Biochemist: The target is a chorismate pyruvate-lyase family protein from Bacteroidota, possibly one domain of it: MYKQNNEFTNVDYILYELMHTTKSTTKLMERIAKMTLNVDLIKQSQYTVNEKFFLKRQTLLFFSSVYQPIIYSESLINFCNISHDQQRLLSSGSLTIGRVFSNQEIDKKNITIETIQSKAVMGKLACKSQEIYCKEYEMFVDKINIGIIKEYFSKETIQRAIC

The starting nanobody, numbered sequentially along its chain: QVQLQESGGGLVQAGGSLRLSCAASGSGFSKYILGWYRQAPGKLRELVAAILSDGSAKYADSVKGRFTISRDNAKNTVYLQMNSLKAEDTAVYYCNAFLPGSGRVRDYWGQGTQVTVSS

Structural biologist: Every structure and binding outcome here is computed rather than measured.

Biochemist: Consider the nanobody mutation D107→N in CDR3. Does it raise, lower or preserve predicted binding?

Structural biologist: The starting design, our reference, has no reliable pose, so D107's partners are unknown. The mutation lowers predicted binding. Removing the charge leaves the pose unresolved, with no contacts to explain the drop.

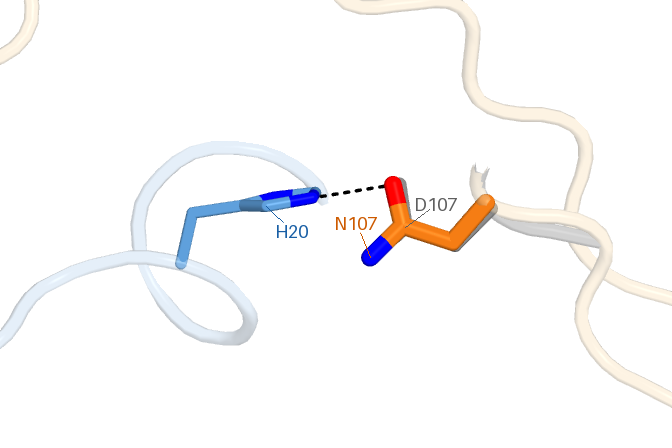
D107→N near target H20, with the old side chain gray, the new one orange and target residues blue. Throughout, dashed lines are the polar contacts of just the one model drawn; the text counts only contacts that most of the models share.

Biochemist: Rate N96→E, also in CDR3, as positive, negative or null for predicted affinity.

Structural biologist: N96 has no known partners yet. Negative, most likely. The longer, charged glutamate brings no dependable pose either, so the reference stands.

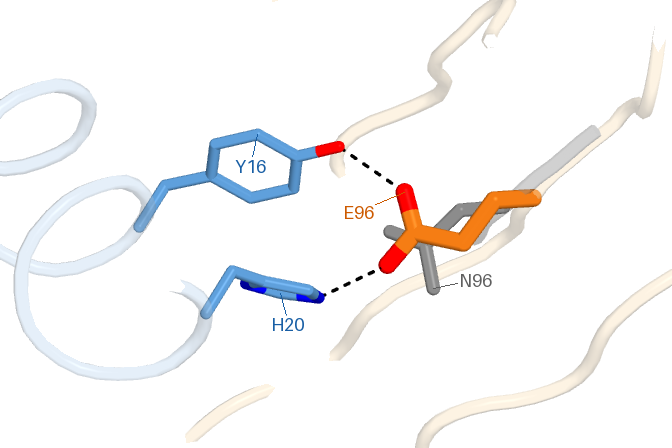
N96→E near target Y16 and H20.

Biochemist: For I33→Y in CDR1, K58→Q in CDR2 and N96→F together, which way does predicted binding move?

Structural biologist: None of the original residues can be placed against the target. Downward: modelled binding deteriorates. The pose remains uncertain, and no single mutation can be blamed.

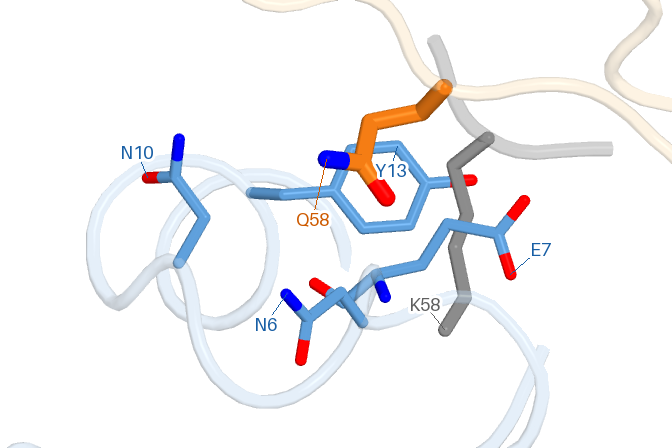
K58→Q near target N6, E7, N10 and Y13.

Biochemist: Is predicted binding lost with S56→E in CDR2?

Structural biologist: S56's contacts are likewise unknown. No, predicted binding is gained. The nanobody now adopts a credible pose, with E56 brushing target N6, T9 and N10. Its longer reach may help, though such light contacts hardly explain the gain. This design becomes the reference.

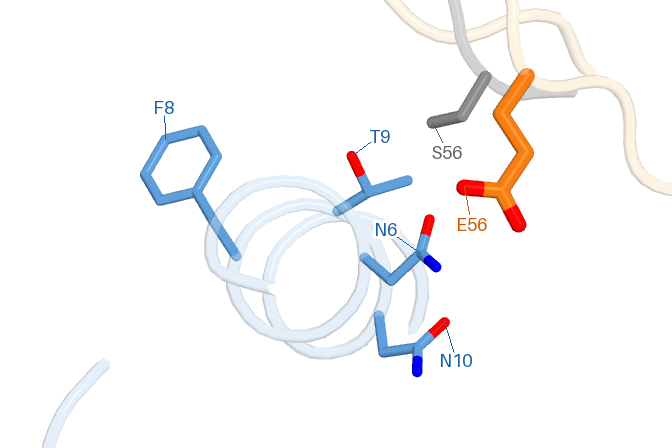
S56→E with target N6, F8, T9 and N10.

Biochemist: Is the K58→H design a stronger predicted binder than the reference?

Structural biologist: K58 packs against target Y13. Yes, it is predicted to be stronger. H58 keeps that partner, and a compact ring may suit the tyrosine better than a flexible lysine does. The reference now carries E56 and H58.

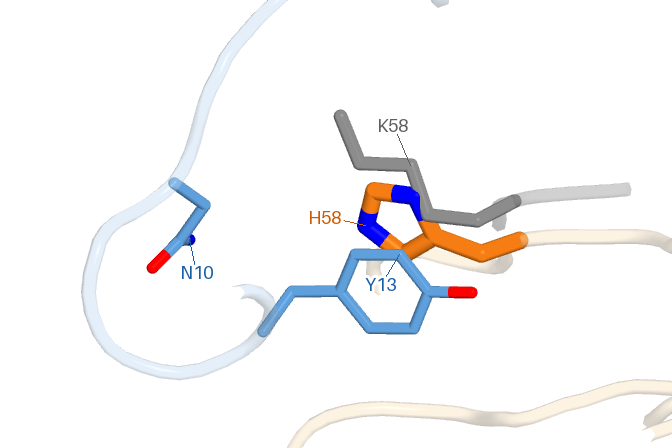
K58→H with target N10 and Y13.

Biochemist: Consider I33→L, H58→N and, in CDR3, G103→K. Do they raise, lower or preserve predicted binding?

Structural biologist: I33 rests on target D12 and Y16, H58 on Y13, and G103 grazes T115 and E131. They lower it sharply in the model, and the pose becomes unreliable. Reshaped packing or a side chain where glycine had none could be responsible, but this design cannot separate them.

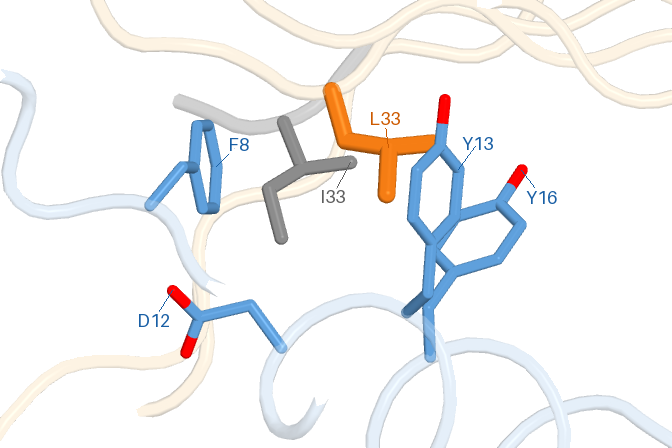
I33→L with target F8, D12, Y13 and Y16.

Biochemist: Rate E56→R as positive, negative or null for predicted affinity.

Structural biologist: In the current reference, E56 hydrogen-bonds to target N10. Negative, most likely. Arginine only skims T9 and N10, and the bond is gone. Glutamate can accept a hydrogen bond from the asparagine amide and arginine's side chain cannot, which may be the difference. E56 stays.

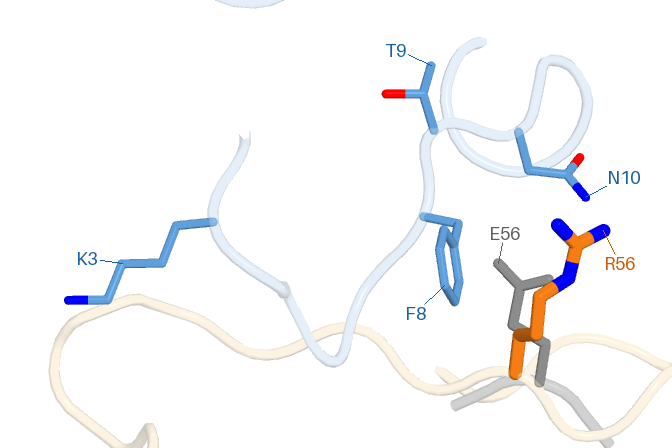
E56→R with target K3, F8, T9 and N10.

Biochemist: For N96→W, indicate the direction of any predicted change in binding.

Structural biologist: N96 makes a hydrogen bond to target Y16. Steeply downward: modelled binding deteriorates, and no trustworthy pose remains. The bulky indole probably cannot fit where the small amide meets the tyrosine.

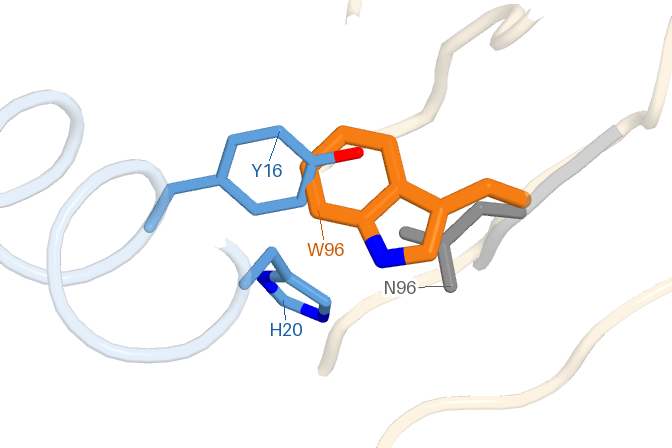
N96→W laid onto the reference pose, with target Y16 and H20.

Biochemist: Is predicted binding lost with F98→P in CDR3?

Structural biologist: F98 lies against Y16, M19 and H20 on a target helix. Yes, predicted binding declines greatly, and the nanobody no longer settles into a clear position. Proline offers less hydrophobic reach and constrains the backbone, and either could disrupt this contact.

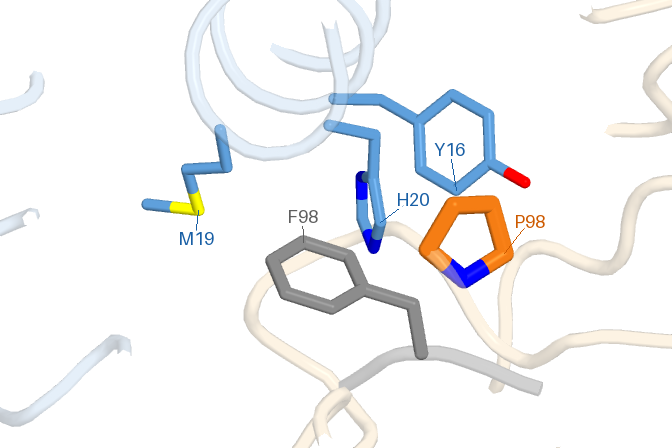
F98→P laid onto the reference pose, with target Y16, M19 and H20.

Biochemist: Is a design with I33→N, F98→L and, in CDR3, V105→E a stronger predicted binder than the reference?

Structural biologist: I33 contacts target D12 and Y16, F98 covers Y16, M19 and H20, and V105 packs against I113 and Y133. No, it is predicted to be far weaker, without a convincing pose. Putting polar groups at the hydrophobic positions 33 and 105 is a plausible cause, but none of the mutations is isolated.

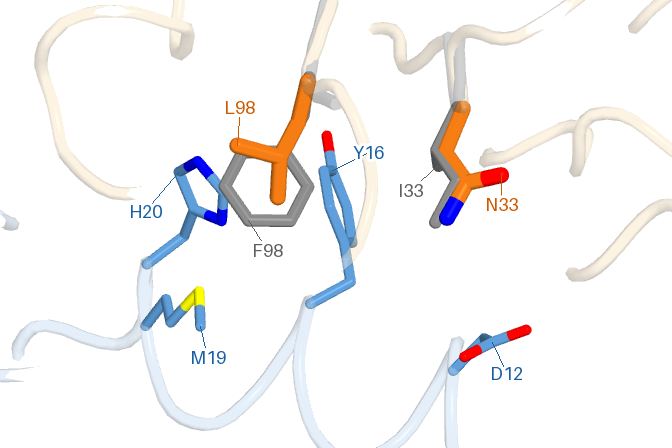
F98→L and I33→N laid onto the reference pose, with target D12, Y16, M19 and H20.

Biochemist: Consider H58→I. Does it raise, lower or preserve predicted binding?

Structural biologist: H58 leans on target Y13. The mutation lowers predicted binding substantially and leaves the pose in doubt. Hydrophobicity alone seems insufficient here, and branched isoleucine may fit the tyrosine poorly compared with histidine or lysine.

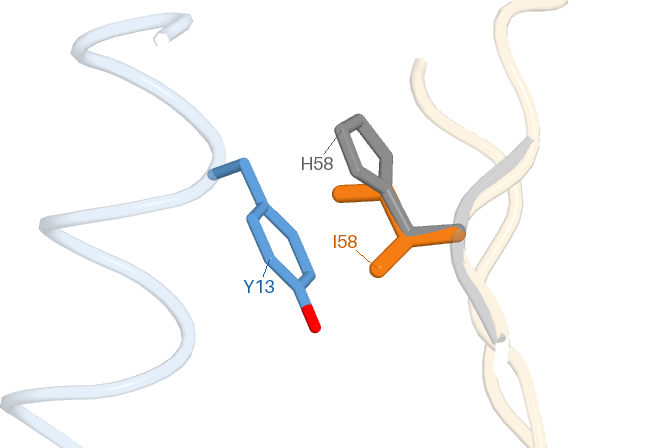
H58→I laid onto the reference pose, with target Y13.

Biochemist: Rate N96→S as positive, negative or null for predicted affinity.

Structural biologist: N96's partner is target Y16, through that hydrogen bond. Negative, most likely. Serine keeps the bond, so the contacts don't explain the decline. Since glutamate and tryptophan also fare worse, asparagine's particular size and polarity may both matter.

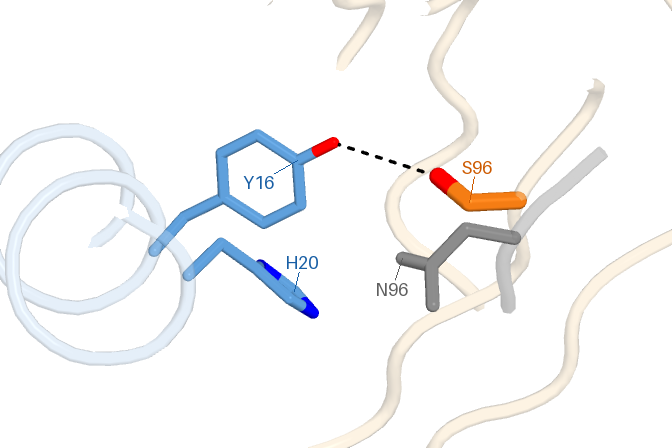
N96→S with target Y16 and H20.

Biochemist: For E56→D, H58→Y and, in CDR3, R104→P together, which way does predicted binding move?

Structural biologist: E56 bonds to target N10, H58 sits against Y13, and R104 just reaches T115. Downward: modelled binding deteriorates. D56 packs against target K3 and lacks the N10 bond, Y58 contacts K3 and Y13, and P104 has no lasting partner. Aspartate may be too short for N10, although the three changes cannot be disentangled.

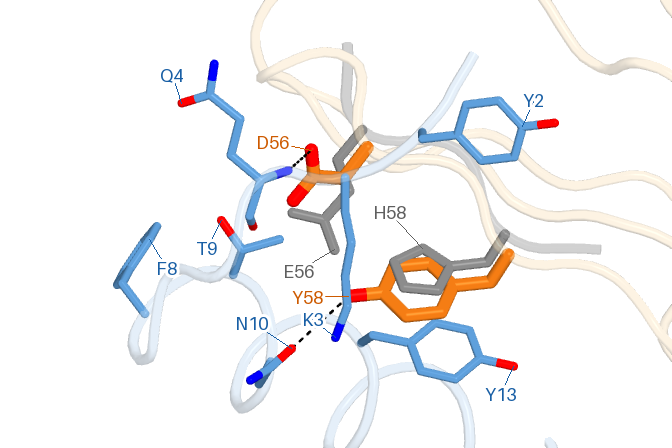
H58→Y and E56→D with target Y2, K3, Q4, F8, T9, N10 and Y13.

Biochemist: Is predicted binding lost with H58→N alone?

Structural biologist: Again, H58 is packed against target Y13. Yes, predicted binding declines steeply, and the pose cannot be trusted. Asparagine mimics some of histidine's hydrogen bonding but probably offers Y13 too little surface. This mutation could by itself account for the drop in the earlier design with I33→L and G103→K.

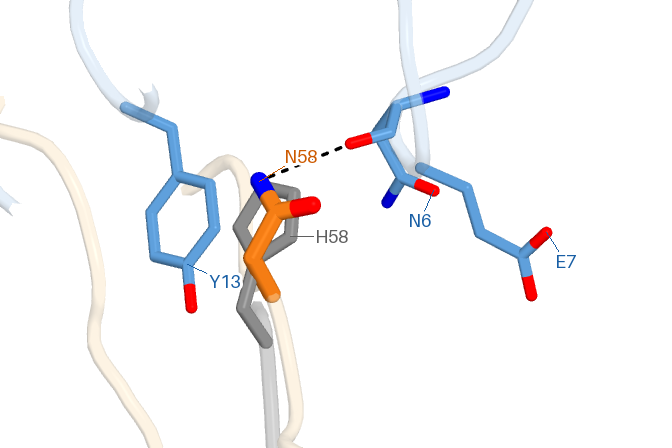
H58→N with target N6, E7 and Y13.

Biochemist: Is a design with F98→L, P100→M and D107→N, all in CDR3, a stronger predicted binder than the reference?

Structural biologist: F98 contacts target Y16, M19 and H20, P100 contacts Y133, and the nanobody's D107 packs against and hydrogen-bonds to H20. Yes, it is predicted to be far stronger, and all three mutations are kept.

L98 and N107 retain their predecessors' contacts, while M100 reaches target D12, L15 and M19 as well as Y133. Elsewhere, N96 gains packing and a hydrogen bond with H20, and V105 gains M19. Methionine's long, flexible side chain may fill hydrophobic space that proline cannot reach, but no design isolates it. D107→N alone lowers predicted binding in the starting design, and F98→L also appears in a much weaker combination, so their effects may depend on context.

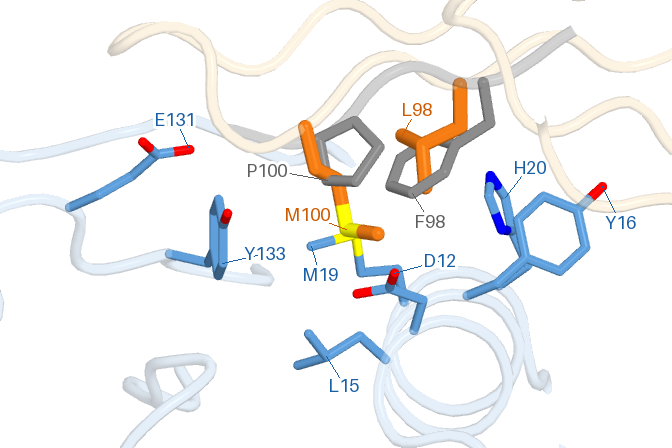
F98→L and P100→M with target D12, L15, Y16, M19, H20, E131 and Y133.

Biochemist: Which design is best overall?

Structural biologist: That one, carrying S56→E, K58→H, F98→L, P100→M and D107→N. It has a confidently modelled interface and far better predicted binding than the start.

Its sequence is: QVQLQESGGGLVQAGGSLRLSCAASGSGFSKYILGWYRQAPGKLRELVAAILSDGEAHYADSVKGRFTISRDNAKNTVYLQMNSLKAEDTAVYYCNALLMGSGRVRNYWGQGTQVTVSS

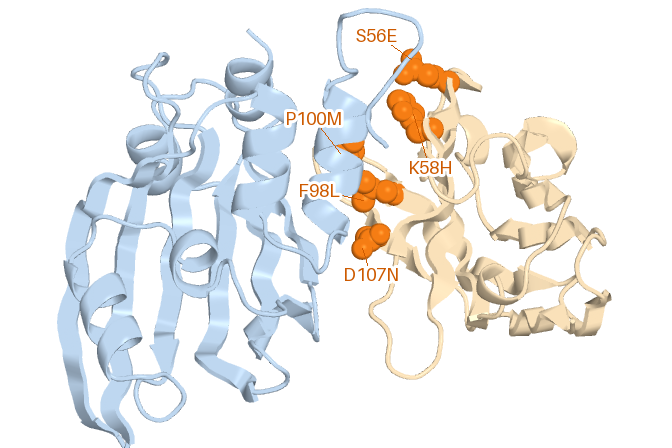
The whole final complex, with the target pale blue, the nanobody pale orange and side chains that differ from the start as orange spheres.

Biochemist: What does this target want from a binder?

Structural biologist: The predictions favor covering the target's helical face from D12 to H20 with hydrophobic side chains and well-placed polar ones. Nanobody I33, A50, L98 and M100 supply packing there, while L47, L52 and H58 meet target Y13. Framework Y37 and CDR3 N96 hydrogen-bond to target Y16. N96 and N107 bond to H20, which framework W109 also contacts.

At one edge, the models prefer glutamate at nanobody position 56, bonding to target N10. At the other, nanobody V105 packs against target M19, I113 and Y133, and backbone hydrogen bonds link V105 to target T115, and G101 and G103 to target E131. Many of these positions are never varied alone, so their importance is inferred from the structure.

The predictions favor keeping histidine at 58 and asparagine at 96, with leucine at 98, methionine at 100 and asparagine at 107 as a set. They argue against arginine at 56, isoleucine or asparagine at 58, glutamate, serine or especially tryptophan at 96, and proline at 98. More tentatively, they favor keeping 33 and 105 hydrophobic.